Q: The target is the bacterial sensor histidine kinase RcsC: MSDPRTPGQKPVILVVEDQPDERFLAATLLEDTGFSVIEAETAERALAILNDRGDDVSVVFSDVRTPGPIGGFELARIIGVTWPRVRVLLTSGDAGDQPSDLRVSATFIPKPWRAEDILAWVEQAAGRSPGGDAGPEVIGPGGKIMSGPRET

The starting minibinder is: SERMRRRVERLIERIDEMARRQLAENPDREELREEFELLRVQLERALRKVERGEAGPEDREFFRVALRFALDGRANFEESEGYFEAVRRYARGQ

Predicted structure:
């Protein structure tokens, strides 16, 4: 019998993406792999979902650039303060969105990302609390997690 | 189901977009048109199975292959041959 806190329920991933086709692909991939997915078009909608169901959400996967006054970096910062058990994965196609702003406890994956890259990270992250002040992680080619200066 | 049907329809649209881009970017790769046409035909057949409530485990695996192809094909075409081999394998089982 399953844990009463999760009575047969799958880990919940909140996908934040305004582009319908990108949101569809991400959500479909994660559901097919065995996660429950909630979709949001904006960071503001994502925050509303977290206020309602934050204890159920394991991972937020968000584009850095979303419509509205709140972007993905600010979303990740708010999540880190308010829902510290939620792991955050950010993605962007803009080279200027590098995770040099270390006030954010989130993992970063550049676009275009591959299915393997997302799945490897999400499976590891579901059911764990974030590492706190470990600094941002960057997912490289083939889904390999790259630490900052230490890898050289 | 209705959700599965919508997923497959949208997947076909994403595959069509990828195919158009890849064919335009690789005019010297004549075999690509046949490979993408086979993929499209198989997705349409699988969609009909979903519409009739006849999709089984092998069709679900095929949708997973096509989904990953649509995602990975955005990044690096060089890895497409494994996907085309899977499509041909599915086609032979139909």
């Amino acid at each position: 019998m399953s844990d009463p806190r999760t009575p047969g329920q799958k880990p919940v991933i909140l996908v934040v993406e305004d582009q319908p086709d990108e949101r569809f692909l991400a959500a479909t991939l994660l559901e097919d792999t065995g996660f429950s997915v909630i979709e949001a078009e904006t960071a503001e909608r994502a925050l509303a979902i977290l206020n309602d169901r934050g204890d159920d959400v394991s991972v937020v996967f968000s584009d850095v650039r979303t419509p509205g006054p709140i972007g993905g970096f600010e979303l990740a910062r708010i999540i880190g303060v308010t829902w510290p058990r939620v792991r955050v994965l950010l993605t962007s196609g803009d080279a200027g969105d590098q995770p040099s702003d270390l006030r954010v406890s989130a993992t970063f994956i550049p676009k275009p990302w591959r299915a393997e890259d997302i799945l490897a990270w999400v499976e590891q992250a579901a059911g764990r609390s974030p590492g706190g002040d470990a600094g941002p992680e960057v997912i490289g080619p083939g889904g390999k997690i790259m630490s900052g200066p230490r890898e050289t | 189901s209705e959700r599965m049907r919508r997923r497959v329809e949208r997947l076909i649209e994403r595959i069509d977009e990828m195919a158009r881009r890849q064919l335009a970017e690789n005019p010297d790769r004549e075999e690509l048109r046949e490979e993408f046409e086979l993929l499209r035909v198989q997705l349409e057949r699988a969609l009909r199975k979903v519409e009739r409530g006849e999709a089984g485990p092998e069709d679900r695996e095929f949708f997973r292959v096509a989904l990953r192809f649509a995602l990975d094909g955005r990044a690096n075409f060089e890895e497409s041959e494994g996907y085309f081999e899977a499509v041909r394998r599915y086609a032979r089982g139909q």

A: All structures and outcomes discussed here are computed predictions, not measurements.

Q: Binder Leu11 grazes target Phe24, while Asp72 rests on target Arg114 and hydrogen-bonds to the Ala115 backbone. Does Leu11→Phe + Asp72→Gly make a better binder?

A: No, a far worse one is predicted, with no reliable pose. Glycine removes the hydrogen-bonding side chain and may loosen helix 3, though the bulkier phenylalanine could also contribute.

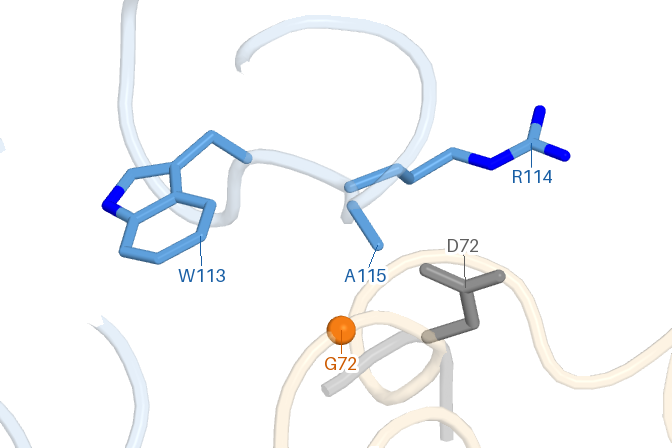
Asp72→Gly is overlaid on the earlier pose, old side chain gray and new orange, with target Trp113, Arg114 and Ala115 in blue. In every panel, a dashed line is a polar contact in that particular model; the text follows the consensus of the predictions, so the two can differ.

Q: Binder Leu71, on helix 3, sits against target Leu25, Leu29 and Trp113. Would Leu71→Tyr bind less well than the template, the best design so far?

A: Yes, far less well in the prediction, and no convincing complex forms. This hydrophobic patch probably lacks room for a large, polar-tipped ring.

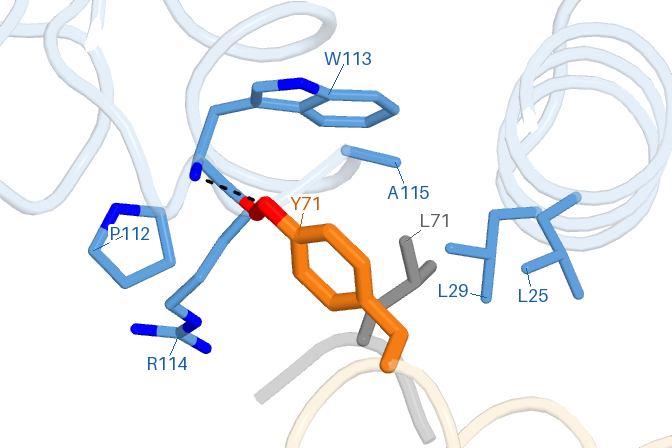
Leu71→Tyr is shown with target Leu25, Leu29 and Trp113.

Q: On helix 1, binder Arg7 touches target Phe24 and Thr28 and forms a salt bridge with Glu31. With Arg7→Lys, does the binder become less sticky?

A: No, it is predicted to become stickier, and this candidate becomes the template. Lysine keeps the same contacts, so they don't explain the gain.

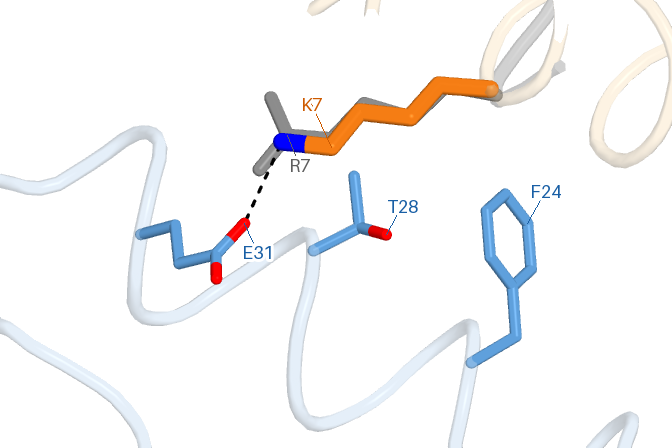
Arg7→Lys is shown with target Phe24, Thr28 and Glu31.

Q: Binder Arg74 pairs with target Glu22, and binder Ala75 touches target Pro112. Does Arg74→Gly + Ala75→Tyr gain or lose affinity?

A: It loses much of its predicted affinity and has no dependable pose. A missing salt bridge, a floppier helix 3 or crowding by tyrosine could each be responsible.

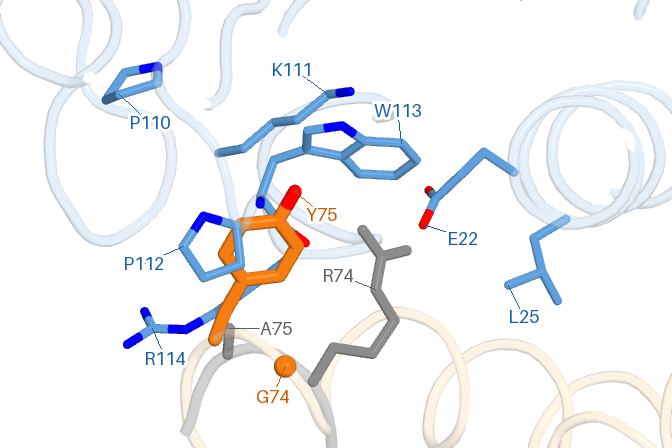
Arg74→Gly + Ala75→Tyr is overlaid on the earlier pose near target Glu22, Pro112 and Trp113.

Q: Binder Leu67 lies against target Leu25, Thr28 and Leu29, and binder Arg68 against target Ala115. Your call on Leu67→His + Arg68→Lys: keep, cut or indifferent?

A: Cut; modelled binding worsens sharply, leaving the placement uncertain. Polar histidine plausibly suits those leucines poorly, but its effect can't be separated from lysine's.

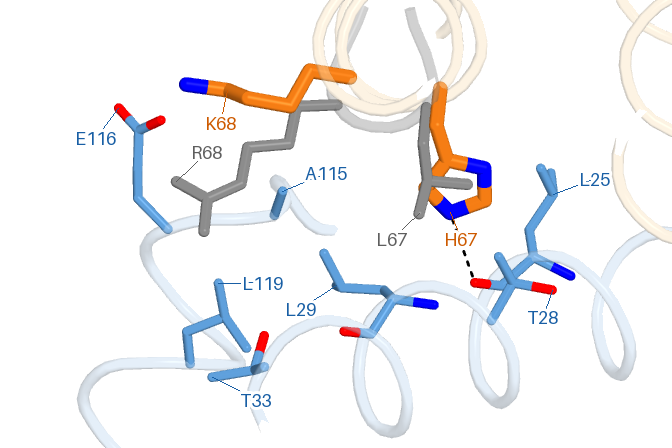
Leu67→His + Arg68→Lys is shown with target Leu25, Thr28, Leu29 and Ala115.

Q: Binder Arg14 forms a salt bridge with target Asp21 and touches Phe24 and Leu25, while binder loop residue Asn76 brushes target Arg114. Does Arg14→Asp + Asn76→Ser improve the binder?

A: No, it is predicted to be much worse, with no trustworthy pose. Repulsion between the new aspartate and target Asp21 is a likely factor, though the loop swap may matter too.

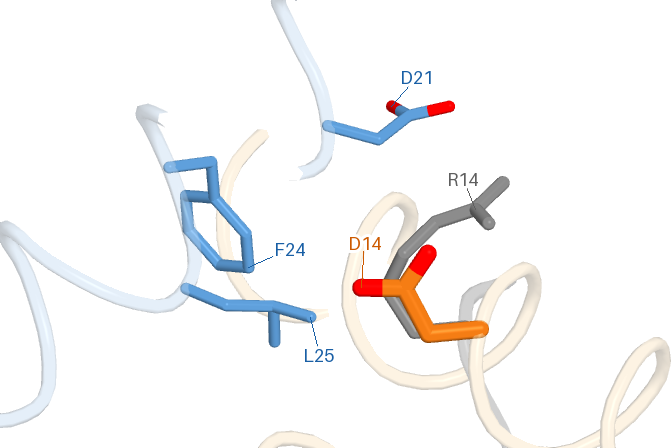
Arg14→Asp is overlaid on the earlier pose beside target Asp21, Phe24 and Leu25.

Q: Binder Phe63, on helix 3, makes no lasting target contact. Would Phe63→Leu bind less well than the template?

A: Yes, far less well by prediction, and its placement is unresolved. Target contacts don't explain this; the ring may support the binder's own fold.

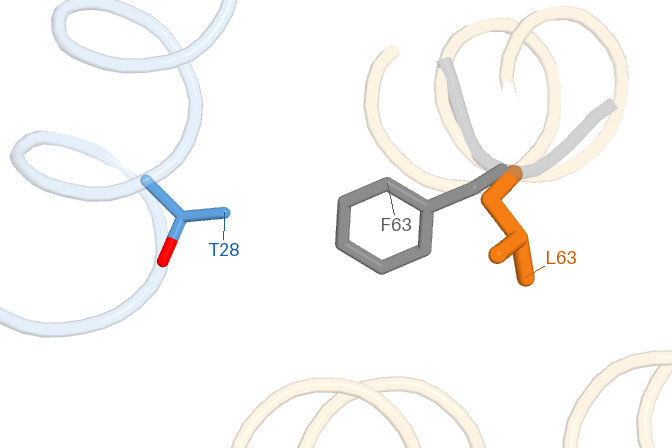
Phe63→Leu is overlaid on the earlier pose near target Thr28.

Q: Binder Arg68 leans on target Ala115. Does Arg68→Tyr make the binder less sticky?

A: No, stickier in the prediction, so Tyr68 joins Lys7 in the template. Tyrosine keeps the target Ala115 contact and also reaches Leu29, probably covering this nonpolar surface better.

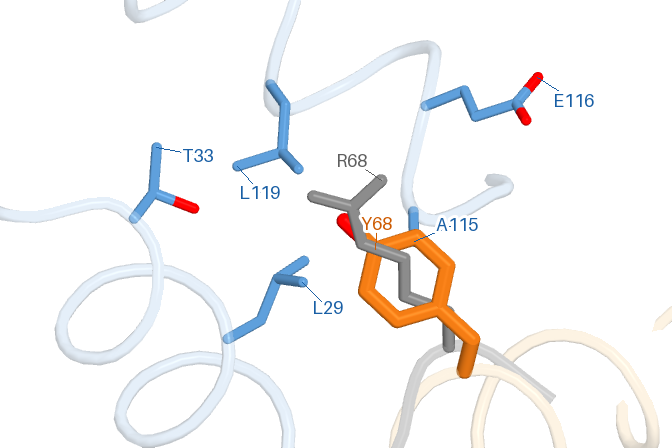
Arg68→Tyr is shown with target Leu29, Ala115 and Leu119.

Q: Binder Arg10 hydrogen-bonds to the target's Pro20 backbone, pairs with Asp21 and rests on Phe24. Binder loop residue Glu79 has no steady target partner. Does Arg10→Lys + Glu79→Gln gain or lose affinity?

A: Computed affinity falls steeply, and the pose shifts. Lys10 retains only target Phe24, and Gln79 grazes target Gly142. Binder Leu11 settles onto Phe24, but binder Arg14 leaves target Leu25. Lysine may be unable to reproduce arginine's branched hydrogen bonding, though neither swap is isolated.

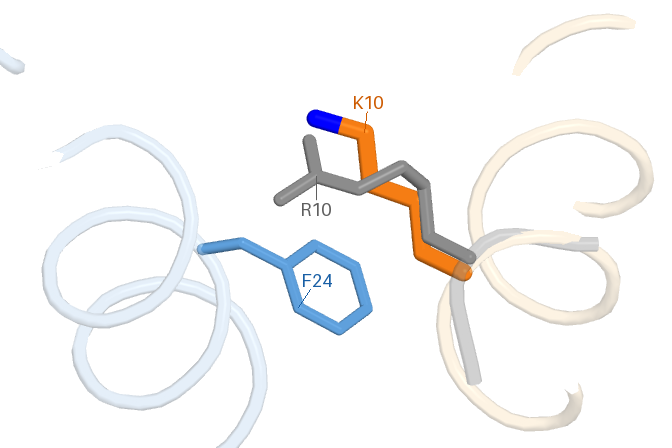
Arg10→Lys is shown beside target Phe24, with the old binder overlaid on the new pose.

Q: In the template, binder Leu11 only skims target Phe24. Keep, cut or indifferent on Leu11→Ala?

A: Cut; predicted binding is far weaker, with no clear pose. So light a contact hardly explains that, and leucine may also brace helix 1 within the binder.

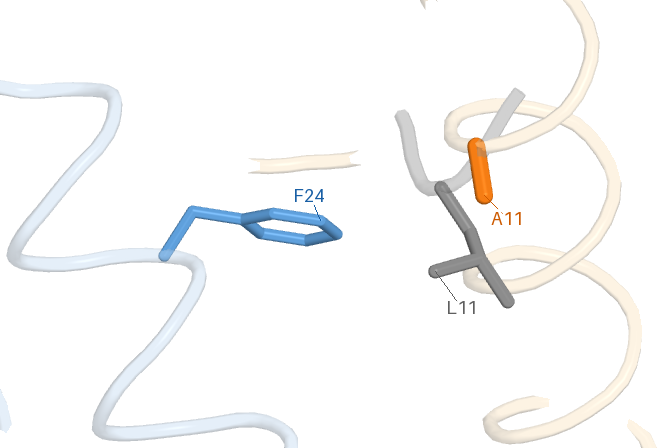
Leu11→Ala is shown with target Phe24.

Q: Binder Tyr68 covers target Leu29 and Ala115. Does Tyr68→Glu make a better binder?

A: No, the prediction is far worse and gives no credible complex. Glutamate presumably sacrifices the ring's packing and puts a charge against nonpolar surface.

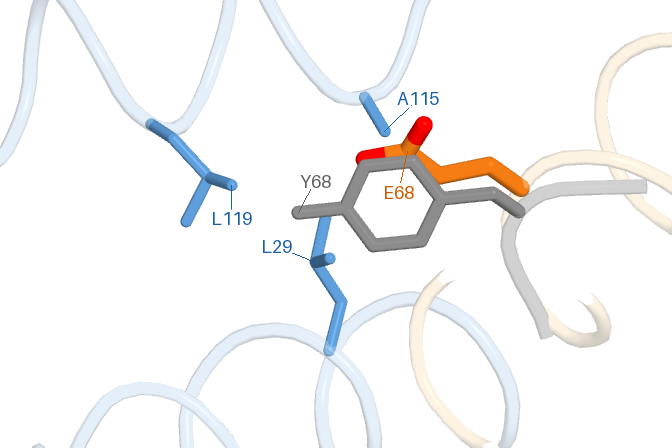
Tyr68→Glu is shown with target Leu29, Ala115 and Leu119.

Q: Binder Arg10 engages target Pro20, Asp21 and Phe24, while Gly56, in a binder loop, has no stable target contact. Would Arg10→Glu + Gly56→Ser bind less well?

A: Yes, it is expected to bind far less well. Glu10 still touches target Phe24, as binder Lys7 now does, but loses the hydrogen bond and salt bridge and sits near negative Asp21. Ser56 gains no contact, so charge reversal is the likelier cause.

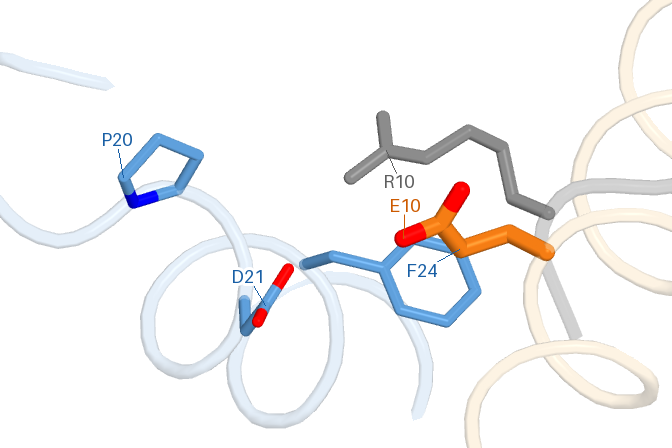
Arg10→Glu is shown with target Pro20, Asp21 and Phe24.

Q: Binder Lys7 pairs with target Glu31, and Leu43, on binder helix 2, has no consistent target contact. Is Lys7→Arg + Leu43→Val less sticky?

A: Yes, much less sticky as modelled, with no settled pose. Arginine undoes an earlier gain, and valine may disturb the binder's helical packing; their shares are unknown.

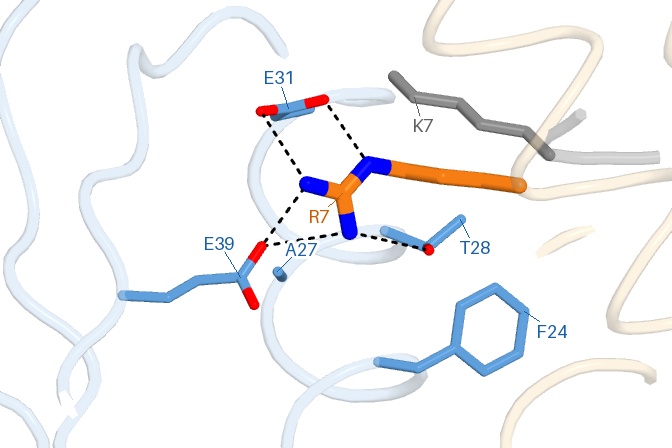
Lys7→Arg is shown with target Phe24, Thr28 and Glu31.

Q: Does Arg10→Trp alone, replacing the binder's link to target Pro20, Asp21 and Phe24, gain or lose affinity?

A: It loses predicted affinity heavily and can't be placed reliably. Together with the lysine and glutamate candidates, this suggests the site needs both arginine's charge and its hydrogen-bonding geometry.

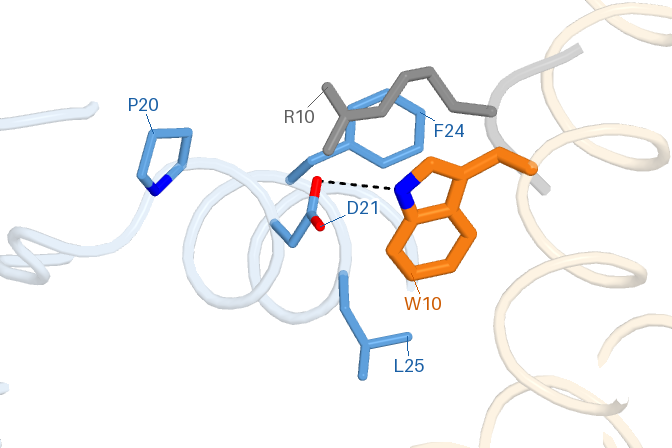
Arg10→Trp is shown with target Pro20, Asp21, Phe24 and Leu25.

Q: Binder Arg14 bridges to target Asp21 and touches Phe24 and Leu25. Binder Leu71 meets target Leu25, Leu29, Trp113 and Ala115. What is your call on Arg14→Val + Leu71→Ala?

A: Keep; predicted binding improves greatly, and both swaps enter the template. Val14 touches the same residues without the salt bridge, while Ala71 only brushes leucine's former partners. Binder Leu11 now presses on target Phe24 and binder Arg74 on target Leu25, and binder Glu17 no longer sits near the like charge of target Asp21. Smaller side chains may let the helices seat better, but neither swap can take sole credit.

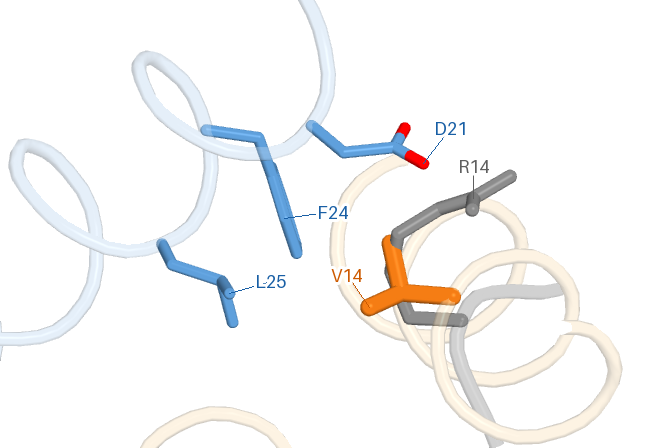
Arg14→Val is shown with target Asp21, Phe24 and Leu25.

Q: Binder Val14 nestles against target Asp21, Phe24 and Leu25. Does Val14→Ile make a better binder?

A: No, it is predicted to be about the same, so valine stays. Isoleucine keeps those contacts, although binder Leu11 and Arg74 lose their packing against target Phe24 and Trp113, respectively. Either branched hydrophobic residue seems to fit.

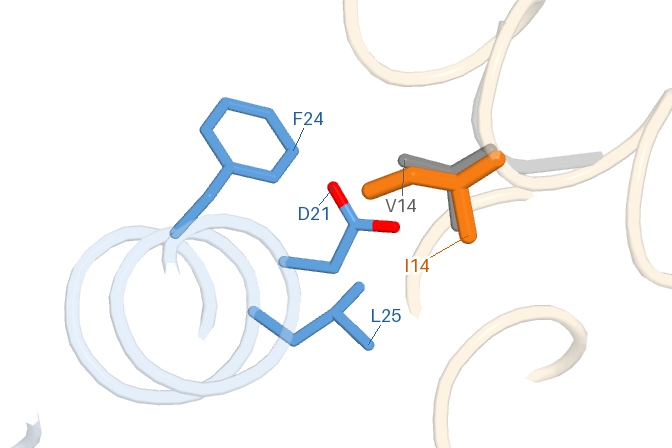
Val14→Ile is shown with target Asp21, Phe24 and Leu25, the old binder overlaid on the new pose.

Q: Binder Asp16 has no regular target contact. Binder Arg74 lies along target Glu22, Leu25 and Trp113, with a salt bridge to Glu22 and a hydrogen bond to the Trp113 backbone. Would Asp16→Glu + Arg74→Gly bind less well?

A: Yes, less well in the prediction. Neither new residue holds a target contact, and binder Leu11 loses its packing against target Phe24. Removing arginine's network is the probable cause, though the swaps come together.

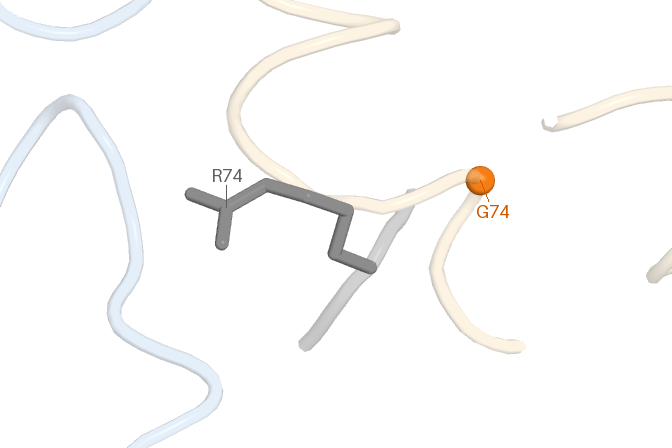
Arg74→Gly is shown with the old binder overlaid on the new pose and no target residue close enough to draw.

Q: Which candidate is best overall?

A: The one carrying Arg7→Lys + Arg14→Val + Arg68→Tyr + Leu71→Ala, predicted to bind far better than the start and with a confidently modelled interface: SERMRRKVERLIEVIDEMARRQLAENPDREELREEFELLRVQLERALRKVERGEAGPEDREFFRVALYFAADGRANFEESEGYFEAVRRYARGQ

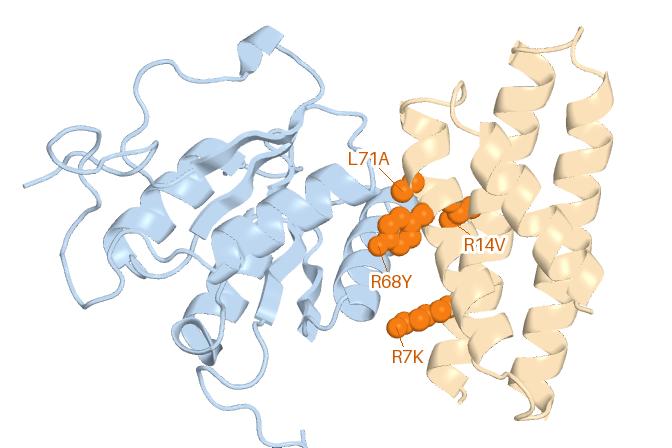
The final complex shows the target in pale blue, the binder in pale orange and side chains that differ from the start as orange spheres.

Q: What does this target want from a binder?

A: The predictions favor nonpolar side chains on helices 1 and 3 covering target Phe24, Leu25, Leu29 and Ala115. On the binder, that means leucine at 11 and 67, valine or isoleucine at 14 alongside a small Ala71, and tyrosine at 68, with Ala75 meeting target Pro112.

They also favor polar anchors around that patch. Binder Arg10 and Arg74 each grip a target acid, Asp21 and Glu22 respectively, plus target backbone. Binder Arg3 and Lys7 pair with target Glu31, Arg64 with target Asp32, and Glu79 with target Arg114, while Asp72 bonds to the target's Ala115 backbone.

In the binder, the predictions argue against replacing Arg10, shrinking Leu11 or Phe63, and putting tyrosine at 71 or an acid at 68. Paired swaps also cast doubt on aspartate at 14, histidine at 67 and glycine at 72 or 74.